The target is a MarR family transcriptional regulator from Bacillaceae, or possibly one domain of it: MPITTRRIYEDPSKDDGLRILVDGIWPRGVSKGKAQLDEWLKSVAPSKELRQWFNHENDKFEEFERLYTKELENDQKKQEGFQTLKEYAQDQKVTILFGSKETTYNHANVLARLLKENR

The starting binder is a nanobody: QVQLQESGGGLVQAGGSLRLSCAASGQTDSLKIIGWFRQAPGKEREFVALIILFGDRMYYADSVQGRFTISRDNAETTVYLQMNSLKPEDTAVYYCAASPRLPRPDAGKYDYWGQGTQVTVSS

Here is the predicted structure of the unmutated complex.
């Protein structure tokens, strides 16, 4: 099934399928009612340490991607969360939501790529 | 680990109303979705309504949209189905179902089921 990413601040679409937020912190200025989430899968978010090190610096994205992939492989809760996303994506369209203004160099797109590769 | 008990079924005349309850007990903290399904004699079990417990997002089958309302107790794991403007074709056994995953309308993927409550709508 299709896997897409969208900013949580964009209006929900009937075509989104499952709407799953993958941020570690709830995005500012968004109520639960407005977000229309199916799940907040907080457990898959990058560690605080990795997020702070990355600090939205796009030139670090290649290294961020590698380190985040290792976190997903080595952290039990992140493994379980990633497996949950894989199971959903087998049966349903999944829209991975994120808060960052950066729509390309972010953890949601890393997750989407990994899900597409592991189908 | 989760038990579901439906109540509120019965006999009602067409145009009438009923409210079904589904009480969940056991390890309910892990549940993400609770839904109602129904099965008429000789038919497959069909989706009626569901509620996503995160944010109370609700979905309805087309056949009941505007007539049925799913809701839950703000304190607990009891889910209600308010059925208004009932029609004879709503006659069925109504089942509550729940899951720690998000199967949406696919009955075959729900983990927990109640025993059902009969709803009969007479002409």
């Amino acid at each position: 099934m299709p896997i897409t990413t969208r900013r949580i601040y964009e209006d929900p679409s009937k075509d989104d399928g499952l709407r799953i937020l993958v941020d570690g912190i709830w995005p500012r200025g968004v109520s639960k009612g407005k977000a229309q989430l199916d799940e907040w899968l907080k457990s898959v978010a990058p560690s605080k340490e990795l997020r702070q090190w990355f600090n939205h610096e796009n030139d670090k994205f290649e290294e961020f991607e590698r380190l985040y992939t290792k976190e997903l492989e080595n952290d039990q809760k992140k493994q379980e969360g990633f497996q949950t996303l894989k199971e959903y994506a087998q049966d349903q369209k999944v829209t991975i939501l994120f808060g960052s203004k950066e729509t390309t160099y972010n953890h949601a797109n890393v997750l989407a790529r990994l899900l597409k590769e592991n189908r | 680990q989760v038990q579901l008990q439906e109540s509120g079924g019965g006999l009602v005349q067409a145009g009438g109303s009923l409210r079904l309850s589904c009480a969940a007990s056991g390890q309910t903290d892990s549940l993400k979705i609770i839904g109602w399904f129904r099965q008429a004699p000789g038919k497959e079990r069909e989706f009626v309504a569901l509620i996503i417990l995160f944010g109370d997002r609700m979905y309805y089958a087309d056949s009941v949209q505007g007539r049925f309302t799913i809701s839950r107790d703000n304190a607990e794991t009891t889910v209600y189905l308010q059925m208004n403007s009932l029609k004879p074709e709503d006659t069925a056994v109504y089942y509550c179902a729940a899951s720690p995953r998000l199967p949406r309308p696919d009955a075959g993927k729900y983990d927990y089921w109640g025993q059902g409550t009969q709803v009969t709508v007479s002409s």

The target site combines helix residues K32, T84, E87, Y88, Q90 and D91, strand residue L18, and loop residues G17, W26, Q36 to W40, Q92 and K93. The nanobody meets it mainly with CDR2 and CDR3. Numbering runs sequentially along each chain, without an antibody scheme. All structures and binding outcomes here are computed predictions, and none is measured.

## Variant 1: R101L

Binder R101, in CDR3, only grazes target E87 and Y88. How does R101L stack up against the starting design on binding?

Prediction: Roughly level, so the start remains the running best.

Leucine packs against target Y88. A nonpolar side chain suits an aromatic neighbor, but here the contact brings no clear advantage.

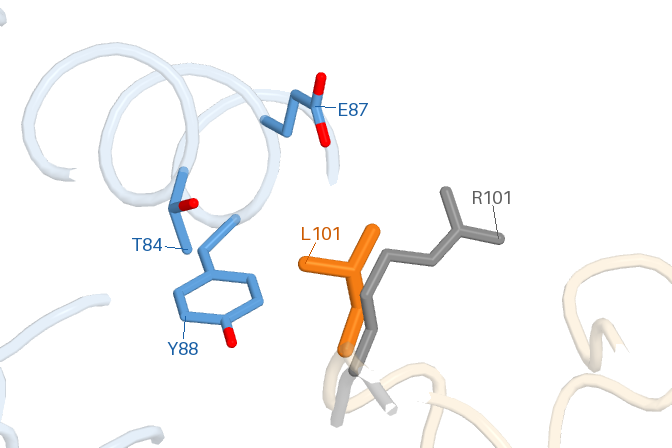
R101L beside target T84, E87 and Y88, with the old side chain gray, the new one orange and target residues blue. Each close-up shows one of several predicted models, with close polar atoms joined by dashes; a bond that most other predictions lack is treated as absent in the text.

## Variant 2: L102R

Binder L102, in CDR3, rests against target L18, D38 and Y88, and its backbone hydrogen-bonds to Q92. Would L102R hurt the binder's grip?

Prediction: Yes, it would weaken binding.

The model finds no reliable placement for the binder. Although target D38 offers an opposite charge, the space between L18 and Y88 probably favors a compact, nonpolar side chain.

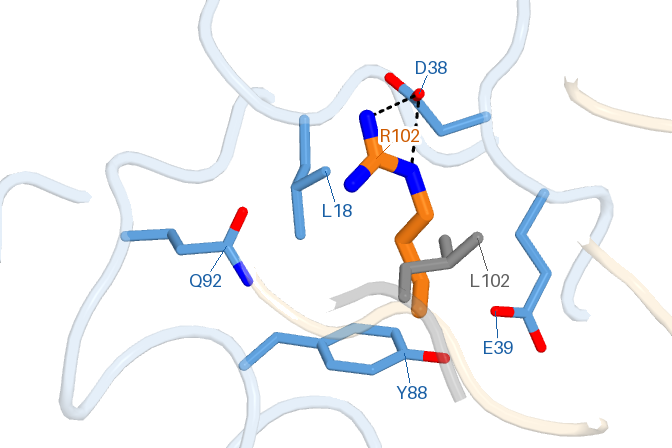
L102R with target L18, D38, E39, Y88 and Q92.

## Variant 3: F54L

Binder F54, in CDR2, nestles among target W26, K32, L37 and W40. Is F54L worse at binding than the running best?

Prediction: Yes, much worse.

The binding arrangement becomes uncertain. Leucine is still hydrophobic, but it probably cannot replace a broad, flat ring against the target's tryptophans.

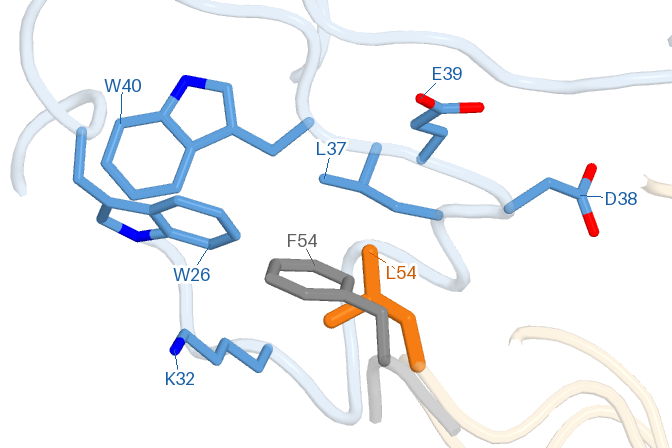
F54L with target W26, K32, L37, D38, E39 and W40.

## Variant 4: P105Y

Binder P105, in CDR3, makes no lasting contact with the target. What does P105Y do to target engagement?

Prediction: Probably stronger engagement, making this the running best.

Tyrosine makes no consistent contact either, and binder R104 loses its salt bridge to target D38. The contacts do not explain the gain. Removing proline's backbone constraint may let the loop settle differently.

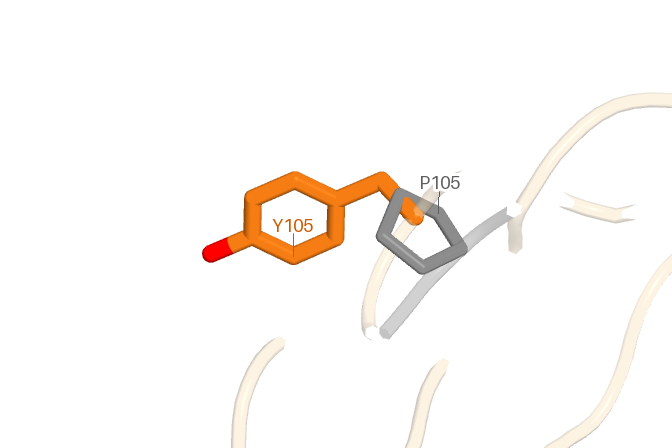
P105Y, with no target residue near enough to draw.

## Variant 5: L102K

Binder L102 still lies against target L18, D38 and Y88, with its backbone bonded to Q92. How does L102K compare with the running best on binding?

Prediction: Far behind it.

As with arginine, no dependable pose emerges. Burying a charge means stripping away its water, a cost that nearby target D38 apparently cannot repay.

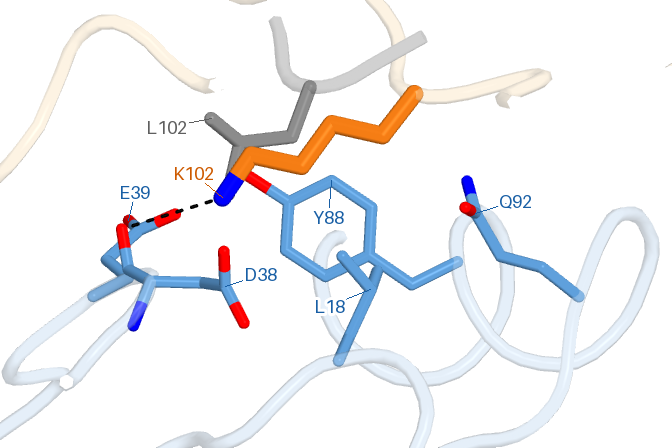
L102K with target L18, D38, E39, Y88 and Q92.

## Variant 6: Y59H and D106N

Binder Y59, on the CDR2 side, hydrogen-bonds to target D38, while binder D106, in CDR3, has no regular target contact. Would Y59H with D106N hurt the binder's grip?

Prediction: No, it would improve it. Both swaps join P105Y in the running best.

H59 gives up the hydrogen bond, and N106 just brushes target D91. Removing a negative charge near that aspartate could help, but this variant cannot separate the two swaps.

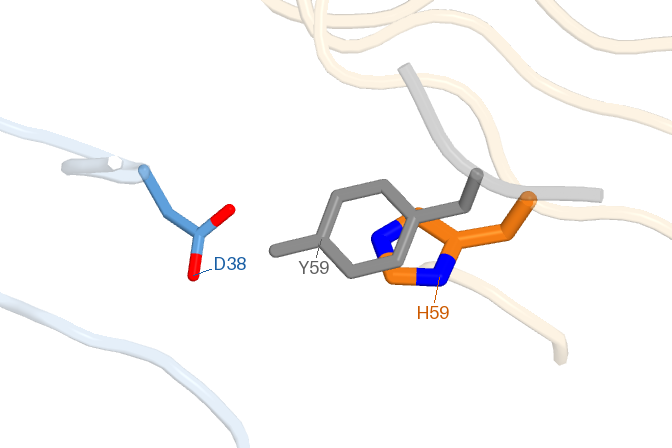
Y59H with target D38.

## Variant 7: R101L

In the running best, binder R101 now forms a salt bridge with target E87. Is R101L worse at binding in this setting?

Prediction: No, it is much better, and it becomes the running best.

L101 packs against target Y88. Binder R104 also gains packing on target G17, and binder K109 on target D91. The same swap made little difference in the starting design, so its value seems to depend on the intervening changes, which may let CDR3 seat more closely around the leucine contact.

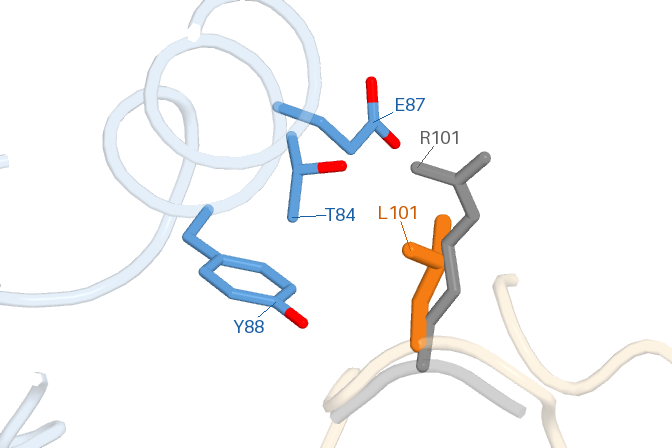
R101L with target T84, E87 and Y88.

## Variant 8: L102P and N106Q

Binder L102 packs on target L18, D38 and Y88, with backbone hydrogen bonds to Y88 and Q92. Binder N106 now hydrogen-bonds to target D91. What do L102P and N106Q together do to engagement?

Prediction: Probably much weaker engagement.

P102 keeps only the packing on target Y88, and Q106 loses hold of D91. The pose shifts: binder R57 picks up target G17 and comes against the like-charged R19, binder F54 leaves D38 and W40, and binder K32 stops packing on E39. Proline lacks a backbone NH and glutamine may be too long, so either swap could contribute.

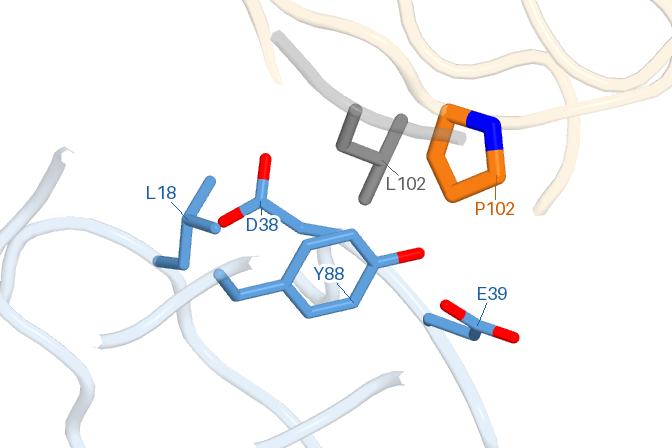
L102P with target L18, D38, E39 and Y88.

## Variant 9: P103E

Binder P103, in CDR3, touches target Q92 only lightly. How does P103E stack up against the running best on binding?

Prediction: Far behind it.

Glutamate lands near target E87 and D91, both negative too. Binder R104 loses its contacts with target G17 and Q92, and binder N106 its hydrogen bond to D91. Repulsion, along with losing proline's rigidity, probably unsettles the loop.

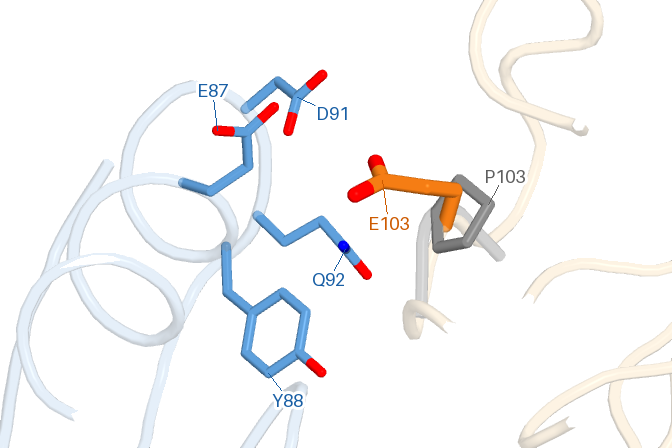
P103E with target E87, Y88, D91 and Q92.

## Variant 10: R104S

Binder R104, in CDR3, lies along target G17 and L18 and hydrogen-bonds to Q92. Would R104S hurt the binder's grip?

Prediction: Yes, it would weaken binding greatly.

The model can no longer place the binder with confidence. Arginine offers a long stem for packing and a polar tip, and serine is probably too short to do both jobs.

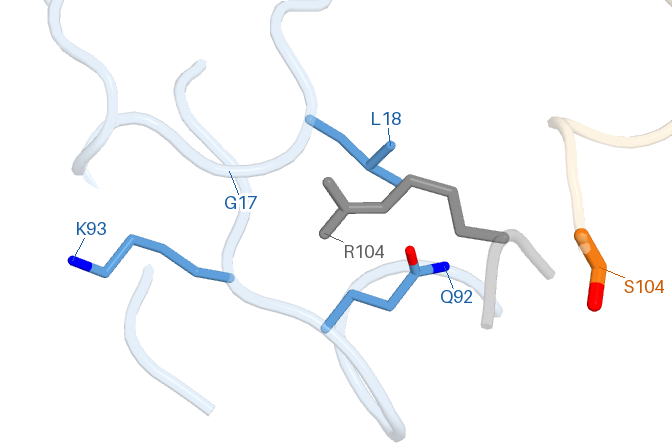
R104S with target G17, L18, Q92 and K93.

## Variant 11: P103S

Binder P103 has just its glancing contact with target Q92. Is P103S worse at binding than the running best?

Prediction: Yes, worse.

Serine keeps that light touch, but binder R104 stops packing on target G17, and binder K109 on D91. Since an uncharged replacement also falls short, proline probably helps shape the loop. Glutamate's larger loss fits an added penalty for charge.

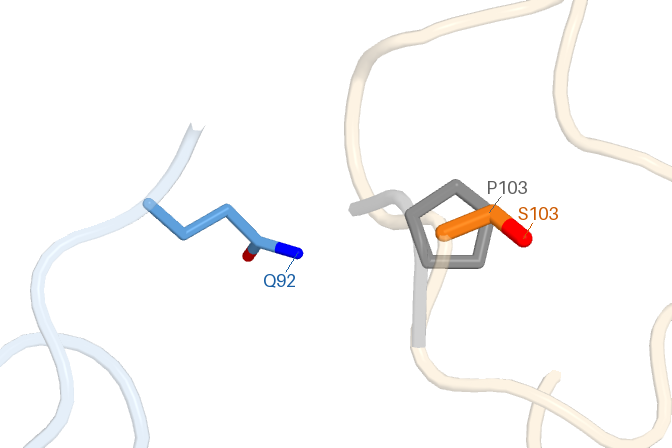
P103S with target Q92.

## Variant 12: N106D

Binder N106 hydrogen-bonds to target D91. What follows for engagement if N106D restores the original aspartate?

Prediction: Probably weaker engagement.

Two negative side chains now sit close together, and binder R104 and K109 lose their packing on target G17 and D91, respectively. Asparagine can donate a hydrogen bond where the similarly sized aspartate likely repels. This suggests D106N contributed to the gain in variant 6, while the effect of Y59H remains unknown.

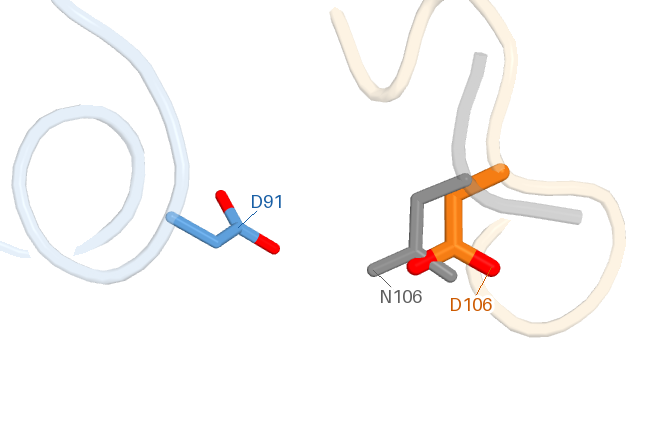
N106D with target D91.

## Variant 13: F54V

Binder F54 now contacts target D38 as well as W26, K32, L37 and W40. How does F54V compare with the running best on binding?

Prediction: Far behind it.

Valine merely skims target L37 and D38. It appears too short to reach the tryptophans or fill the space the ring occupied.

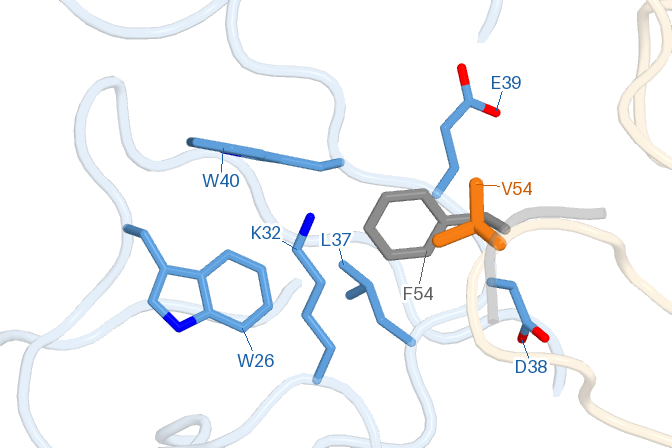
F54V with target W26, K32, L37, D38, E39 and W40.

## Variant 14: F54L

Binder F54 again starts among target W26, K32, L37, D38 and W40. Would F54L hurt the grip of the present running best?

Prediction: Yes, it would weaken binding.

Leucine packs on target L37 and E39 but misses both tryptophans. The loss is milder than with valine, or with leucine in the starting design. Greater reach than valine and a better-seated CDR3 may soften it, yet the aromatic ring remains favored.

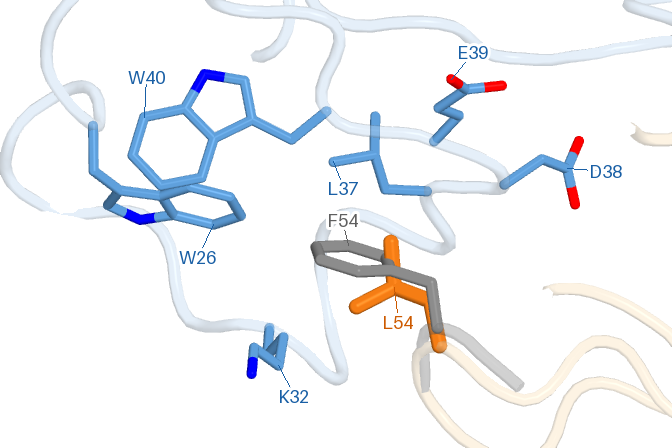
F54L with target W26, K32, L37, D38, E39 and W40.

## Variant 15: I33E and L101R

Binder I33, in CDR1, has no persistent target contact, and binder L101 packs against target Y88. Is I33E with L101R worse at binding than the running best?

Prediction: Yes, much worse.

E33 does not engage the target either. R101 packs on target Y88 and regains the E87 salt bridge, but binder R104 and K109 lose the packing they gained in variant 7. Undoing R101L could account for the decline, though a new charge at binder position 33 may contribute.

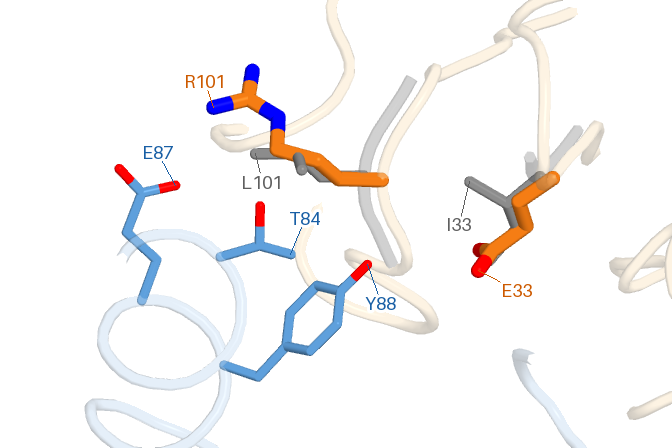
L101R and I33E, with target T84, E87 and Y88 drawn.

## What this target wants

The best design overall comes from variant 7. It carries Y59H, R101L, P105Y and D106N, has a confidently modelled interface, and is predicted to bind far better than the start.

Its sequence is: QVQLQESGGGLVQAGGSLRLSCAASGQTDSLKIIGWFRQAPGKEREFVALIILFGDRMHYADSVQGRFTISRDNAETTVYLQMNSLKPEDTAVYYCAASPLLPRYNAGKYDYWGQGTQVTVSS

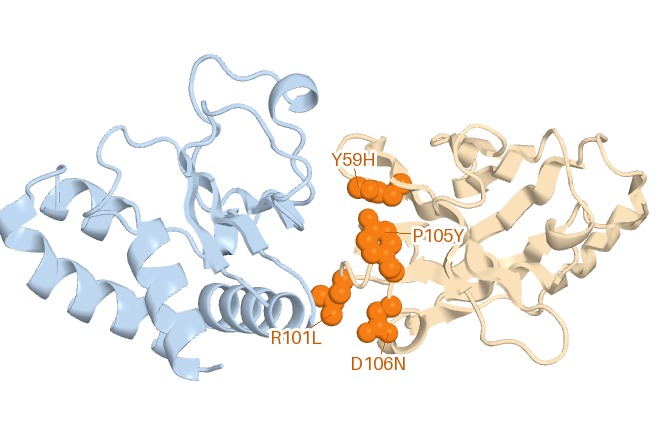
The final complex, with the target pale blue, the binder pale orange and side chains that differ from the start as orange spheres.

The predictions favor hydrophobic anchors in two loops. Binder position 54 wants phenylalanine's ring against target W26, L37 and W40. Position 102 wants leucine between target L18 and Y88, with its backbone available for hydrogen bonds. Leucine at 101 adds packing on Y88 and is favored once the other retained swaps are present.

Around these anchors, the models prefer proline at binder position 103, a long arginine at 104 reaching target G17, L18 and Q92, and a neutral asparagine at 106 bonding to D91. Tyrosine is favored over proline at 105, for reasons the contacts leave open. Binder K32, R57 and K109 form salt bridges with target E39, D38 and the E87/D91 pair, respectively, and binder I52 packs on D38, though none of these was varied.

The predictions argue against smaller aliphatic residues at binder position 54, positive charge at 102, negative charge at 103 or 106, and shortening 104 to serine. Although the site is acidic, an extra salt bridge is not automatically a gain, and the modelled fit of the whole CDR3 loop appears to matter more.